Substitutions in a minibinder against a Cullin-2-like protein

The target is a Cullin-2-like protein from amniotes, possibly a single domain of it. Its site is a mostly helical surface of aromatic and aliphatic side chains, with several polar and charged ones among them.

Target sequence: MSLKPRVVDFDETWNKLLTTIKAVVMLDYVERATWNDRFSDIYALCVAYPEPLGERLYMETKFFLENHVRHLHKTVLDSEEKVLVMYYRNWDEYSKGAEYMDCLYRYLNTQFIKKNKLTEADLQYGYGGVDMSEPLMEIGELALDMWRRLMIEPLQAALIRMLLCEIKK

Starting binder, with 82 residues and three helices: MEEILRELRELRRQYYEELARSEGGPDDDDEPIRALLEALAEILERIVEVGMDTLEIHDEFIEVLKEYIELQERIRRRRRRR

Predicted starting complex, target first:
Amino acid sequence: MSLKPRVVDFDETWNKLLTTIKAVVMLDYVERATWNDRFSDIYALCVAYPEPLGERLYMETKFFLENHVRHLHKTVLDSEEKVLVMYYRNWDEYSKGAEYMDCLYRYLNTQFIKKNKLTEADLQYGYGGVDMSEPLMEIGELALDMWRRLMIEPLQAALIRMLLCEIKK
Amino acid sequence: MEEILRELRELRRQYYEELARSEGGPDDDDEPIRALLEALAEILERIVEVGMDTLEIHDEFIEVLKEYIELQERIRRRRRRR
């Protein structure tokens, strides 16, 4: 075993992934070759030996999505008189980005997340799975759950009331 | 949500009463406004019935919001020409 840390390989790969997923959620252009390289990078992390890194990839991606949606929440609220328009525009962009992220993370979704959900359901056989406090979600599902928790739950009533007020006018 | 639904039902009732008293007939904006009120009432009734917002119900809300935004753009263009 090399004395050099495998953590350096994750950090390098994640920095490349982070740059790409920022572009993806903002619907910025990503070259096909770059997309294919990031797809391969996710595969490499999931099958890394001797320590598969799918769990770490999932948690970093979850943290990114959470922070991104918190930023969108602030952006919408700071728009004051344009809250309804900004909510619509940010949802339209984010939901499309979530679909693209789900596609990019296909291997993680099928080989790590689905397998661990089944393992949790059939936990009569020995433990060797991921220790997580929350249920695992496919990445597209996770992205939409972040919007539900951070945008819908806190804002839906206010948005509906704003719309009613506008309709009265 | 239940309070908001009650307010919407009252607004809808008042709107239909005003239309019934009006002998001038509907204008071009009455049908889109009526459609928005009915769609929003249905959305609120589902939220109250389920006891939570779901992504499916949210998709319907987004369509209502889109229609409202498009209606406001048409109204703004007409007001500019006055």

All structures and binding outcomes here are computer predictions, not measurements. Each mutant is made from, and compared with, the best design so far, called the template. Residues numbered above 82 belong to the target, and all others named here belong to the binder.

1. Problem: Binder Ile43, in helix 2, has no lasting target contact, while Leu55, in helix 3, rests against target Arg148. What does I43V+L55F do? Solution: Predicted binding is about the same, so the template stays. Phe55 keeps Arg148 and reaches Trp91, Leu144 and Ile152, while binder His58 stops packing against Tyr87. That loss may offset the gains.

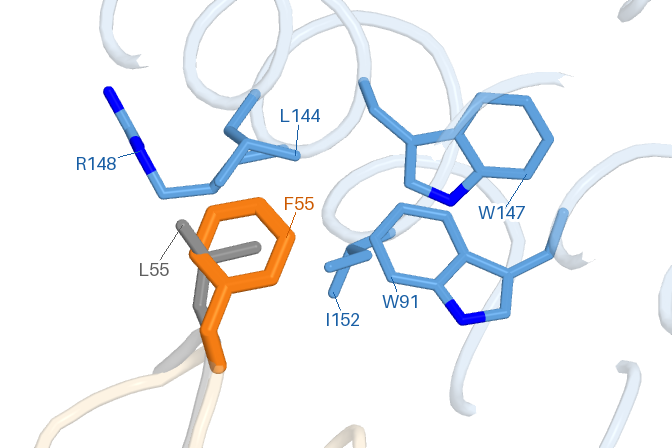
L55F is shown with target Trp91, Leu144, Arg148 and Ile152, with the old side chain gray, the new one orange and target residues blue. Here and below, any dashes link polar atoms that lie close in one sampled model; some don't hold up in repeat predictions, and the text doesn't count them.

2. Problem: Binder Glu7, in helix 1, forms a salt bridge with target Arg161. How does E7Q fare? Solution: The mutant is predicted to bind about as tightly and is not kept. Neutral Gln7 makes no stable contact, suggesting that the salt bridge contributes little.

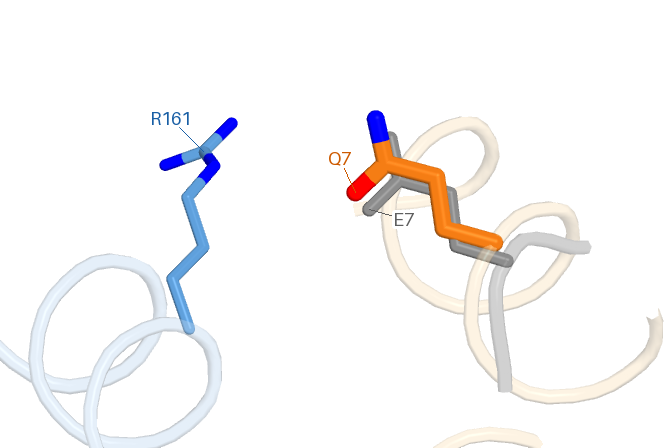
E7Q is shown beside target Arg161.

3. Problem: Binder Leu11 touches target Lys168. In helix 3, Phe61 meets Leu159 and Ile160, and Leu65 meets Leu84 and Tyr88. What follows from L11A+F61L+L65Q? Solution: This mutant is predicted to bind far more weakly, with no reliable bound arrangement. Shrinking two hydrophobic side chains and making another polar probably undermines packing, though their effects cannot be separated.

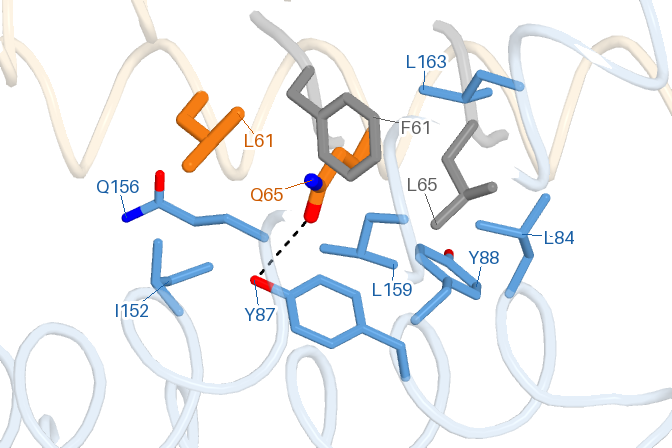
L65Q and F61L appear among target Leu84, Tyr88, Leu159 and Leu163.

4. Problem: Binder His58 hydrogen-bonds to target Tyr87 and lies against it, Trp91 and Ile152. Leu65 touches Leu84 and Tyr88. What happens with H58K+L65W? Solution: Much weaker binding is predicted, and the binder cannot be placed with confidence. Lysine may be a poor replacement for a compact, hydrogen-bonding ring, or tryptophan's double ring may not fit.

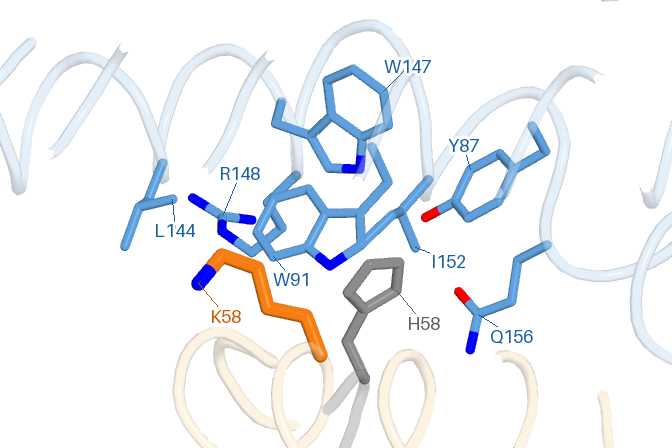
H58K is shown with target Tyr87, Trp91, Ile152 and Gln156.

5. Problem: Binder Glu7 pairs with target Arg161, His58 bonds to Tyr87, and Leu65 meets Leu84 and Tyr88. What does E7R+H58N+L65E do? Solution: The mutant is predicted to bind far more weakly, and its contacts are uncertain. Plausible causes include a carboxylate facing hydrophobic residues, loss of the histidine ring, and repulsion between arginines.

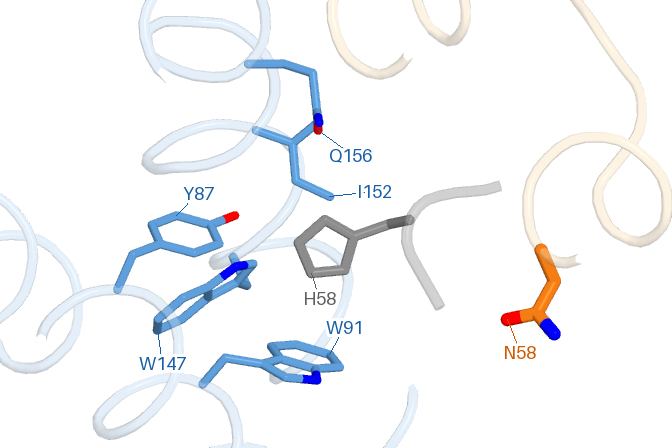
H58N, laid onto the template's pose, appears near target Tyr87, Trp91 and Ile152.

6. Problem: Binder Ile62, in helix 3, sits against target Tyr87, Tyr88 and Trp91. How does I62V compare? Solution: Predicted binding hardly changes, and the template is retained. Val62 keeps Tyr88 and Trp91, while binder Leu65 picks up Tyr87. A smaller hydrophobic residue seems adequate, perhaps because its neighbor compensates.

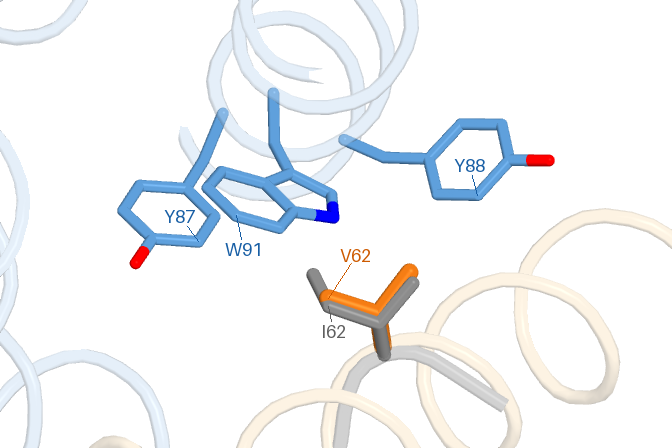
I62V is shown against target Tyr87, Tyr88 and Trp91.

7. Problem: Binder Glu3, in helix 1, only grazes target Arg161. What is the effect of E3M? Solution: The mutant is predicted to bind much like the template, which stays. Met3 finds no regular partner, so this position probably matters little.

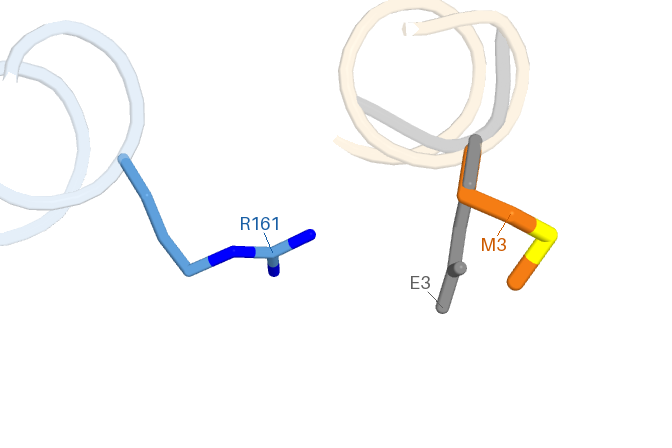
E3M is shown near target Arg161.

8. Problem: Binder Ile4 contacts target Ala157 and Arg161, and Ile62 contacts Tyr87, Tyr88 and Trp91. How does I4T+I62K fare? Solution: It is predicted to bind much more weakly, with no dependable placement. Burying a charge among the aromatic rings may be costly, though the smaller, polar Thr4 could contribute.

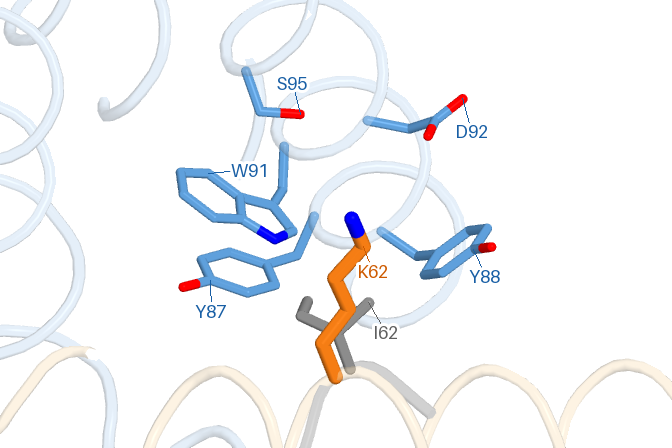
I62K appears with target Tyr87, Tyr88, Trp91 and Asp92.

9. Problem: Binder Leu8 touches target Leu164. In helix 2, Ile33 brushes Ile167, and Leu40 meets Ile160, Leu163 and Leu164. What does L8M+I33F+L40Y do? Solution: Binding is predicted to stay about level, so nothing is carried forward. Met8 keeps Leu164, Phe33 leans on Ile167, and Tyr40 keeps both leucines while hydrogen-bonding to the Ile160 backbone. Helix 3 gains contact with Leu163, but binder Met1 and Leu37 lose contacts, so the changes may cancel.

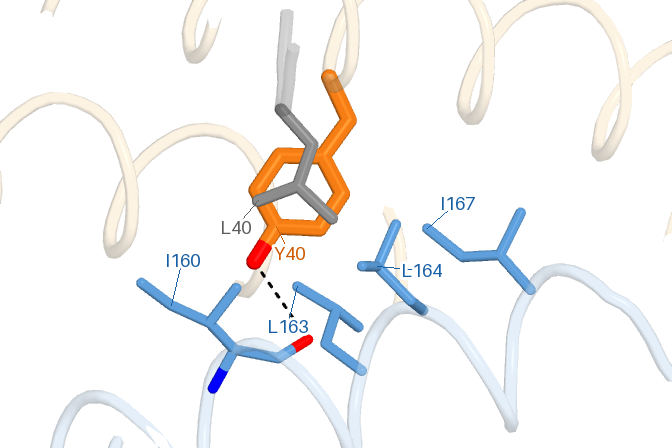
L40Y is shown with target Ile160, Leu163, Leu164 and Ile167.

10. Problem: Binder Leu8, Leu55 and Lys66 touch target Leu164, Arg148 and Tyr88, respectively. What follows from L8D+L55A+K66Q? Solution: The mutant is predicted to bind far more weakly, and it sits differently. Gln66 still meets Tyr88, but Asp8 and Ala55 hold no stable contacts. Losing the packing of one or both leucines is a likely cause.

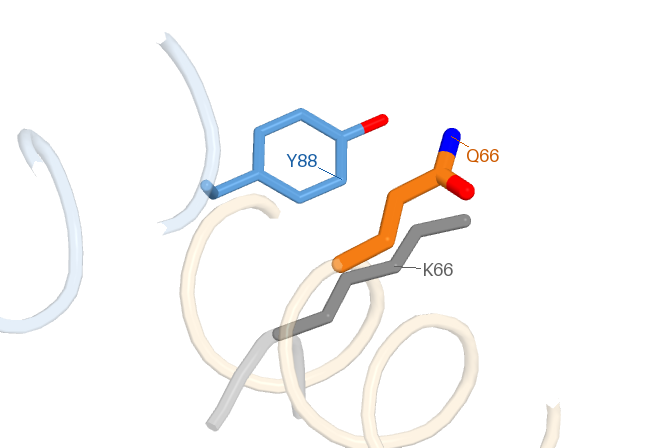
K66Q is shown beside target Tyr88.

11. Problem: Binder Glu7 pairs with target Arg161, Leu55 touches Arg148, and Phe61 meets Leu159 and Ile160. What happens with E7F+L55K+F61H? Solution: Far weaker binding is predicted, without a trustworthy pose. Lys55 may repel Arg148, and the more polar His61 may suit its hydrophobic surroundings poorly.

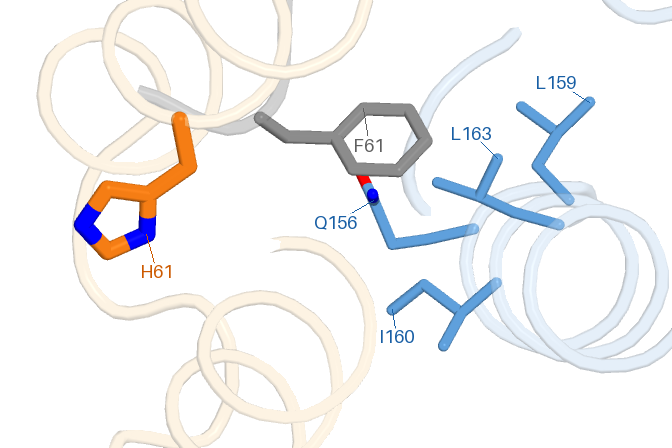
F61H, laid onto the template's pose, appears with target Leu159, Ile160 and Leu163.

12. Problem: Binder Leu44, in helix 2, rests on target Ile160, and Leu65 on Leu84 and Tyr88. How does L44P+L65M compare? Solution: The mutant is predicted to bind more weakly. Pro44 scarcely reaches Ile160, and Met65 keeps Leu84 but trades Tyr88 for Tyr87. Proline lacks a backbone amide hydrogen and may distort the helix, although its effect is not isolated.

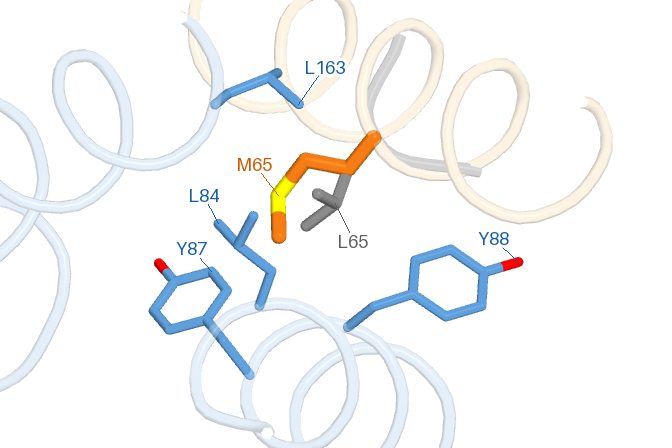
L65M is shown with target Leu84, Tyr87, Tyr88 and Leu163.

13. Problem: Binder Leu11 touches target Lys168, Ile62 meets Tyr87, Tyr88 and Trp91, and Ile69 meets Val85 and Tyr88. What does L11Y+I62R+I69R do? Solution: Predicted binding is much weaker, and no convincing complex emerges. Two long, charged arginines probably match this aromatic and aliphatic surface badly. The part played by Tyr11 is unknown.

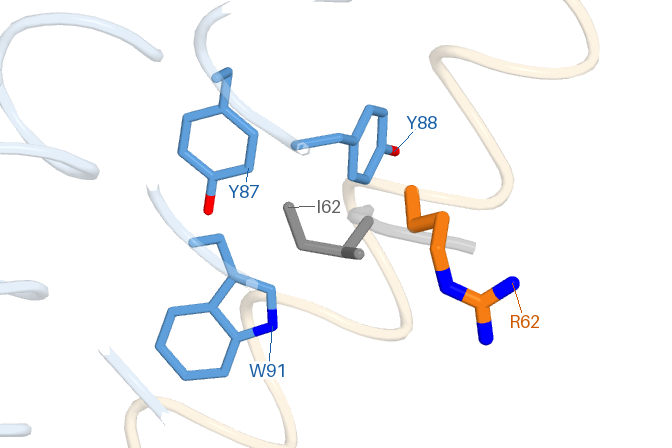
I62R appears against target Tyr87, Tyr88 and Trp91.

14. Problem: Binder Leu40, in helix 2, contacts target Ile160, Leu163 and Leu164. What is the effect of L40M? Solution: The mutant is predicted to bind more tightly and replaces the starting design as template. Met40 itself has no lasting target contact. The binder shifts, bringing Val48 onto Ile160 and both Phe61 and Leu65 onto Leu163, while Met1 leaves Gln156, Ala157 and Ile160. The gain probably comes from this repositioning.

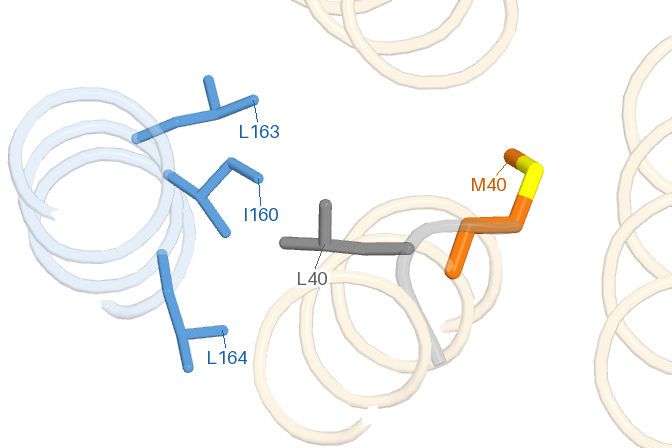
L40M is shown with target Ile160, Leu163 and Leu164.

15. Problem: Binder Phe61 now touches target Tyr87, Leu159, Ile160 and Leu163. How does F61E fare? Solution: With this substitution alone, the binder is predicted to bind far more weakly and has no reliable position. Glutamate presumably gives up the ring's packing and puts a charge where shedding water is costly.

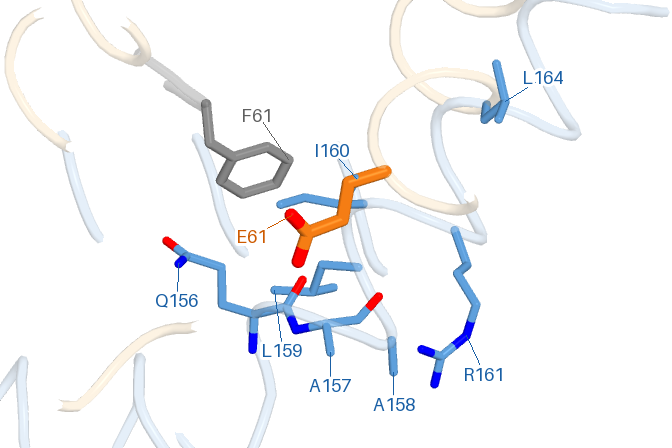
F61E, laid onto the template's pose, appears near target Gln156, Leu159 and Ile160.

16. Problem: In helix 3, binder Thr54 has no regular target partner, while Leu65 meets target Leu84, Tyr88 and Leu163. What follows from T54D+L65Y? Solution: Tighter binding is predicted, and both substitutions enter the template. Asp54 grazes Gln156, and Tyr65 keeps leucine's partners. Binder Val48 gains Gln156 and Phe61 gains Leu84, but Ile62 loses Tyr87, and Ile69 loses Val85 and Tyr88. These mixed changes do not clearly explain the gain.

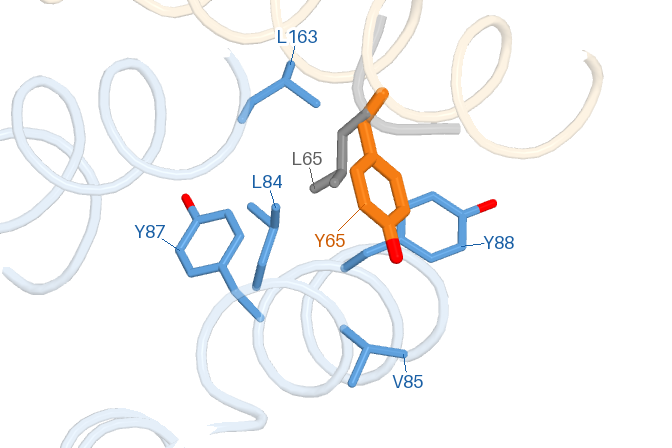
L65Y is shown among target Leu84, Tyr88 and Leu163.

17. Problem: Binder Ser22, in helix 1, and Glu56, in helix 3, lack stable target contacts. Tyr65 touches target Leu84, Tyr88 and Leu163. What does S22A+E56V+Y65L do? Solution: The mutant is predicted to bind more tightly and becomes the template. Leu65 keeps the same partners, and Ala22 and Val56 acquire none. Binder Glu45 reaches Leu164, Asp54 meets Ile152 near the like-charged Glu153, and Val48 loses contacts. Alanine may stabilize its helix, but the contacts leave the cause unclear.

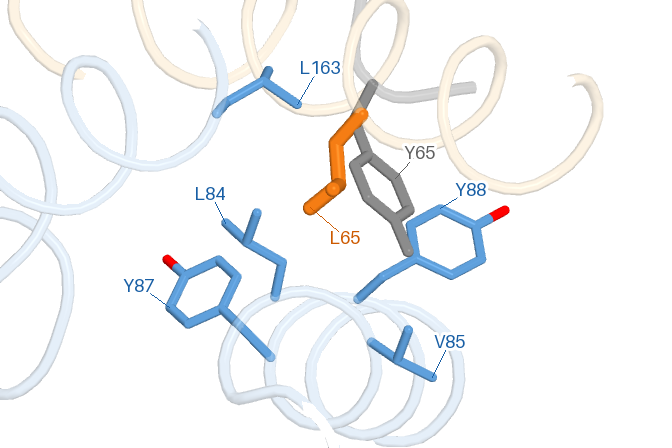
Y65L is shown among target Leu84, Tyr88 and Leu163.

18. Problem: Binder Lys66, in helix 3, lies against target Tyr88. How does K66N compare? Solution: Predicted binding is essentially unchanged, so the template stays. Asn66 keeps the contact and adds a hydrogen bond to Tyr88, which may merely replace one to water.

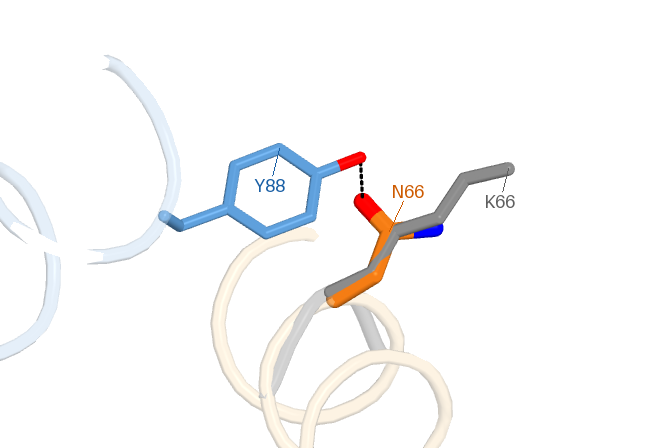
K66N is shown beside target Tyr88.

The best design carries S22A+L40M+T54D+E56V. It is predicted to bind far more tightly than the starting binder, and its interface is modelled with confidence.

Final sequence: MEEILRELRELRRQYYEELARAEGGPDDDDEPIRALLEAMAEILERIVEVGMDDLVIHDEFIEVLKEYIELQERIRRRRRRR

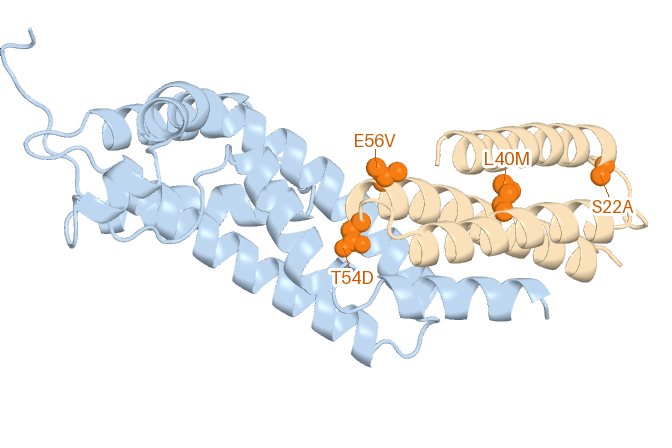
The whole final complex shows the target in pale blue and the binder in pale orange, with side chains that differ from the start as orange spheres.

The predictions favor a largely hydrophobic face on binder helix 3. The clearest case is Phe61, whose ring lies against target Tyr87, Leu159, Ile160 and Leu163. Position 62 accepts isoleucine or valine against Tyr88 and Trp91, and position 65 accommodates leucine or tyrosine against Leu84, Tyr88 and Leu163. His58 supplies a ring and a hydrogen bond to Tyr87, while Leu55, Val64, Tyr68 and Ile69 extend the face, though none of these is tested alone.

On helix 2, binder Leu37, Ala41 and Leu44 provide nonpolar cover for target Ile167, Leu164 and Ile160. Methionine is favored at position 40, apparently for how it seats the binder. Ala22, Asp54 and Val56 are supported only in combinations, and helix 1 ends up outside the interface.

The predictions disfavor glutamate at position 61. Less directly, they argue against charges at 62, 65 and 69, replacing His58 with lysine or asparagine, and proline within helix 2. Extra contacts or hydrogen bonds do not by themselves ensure tighter predicted binding.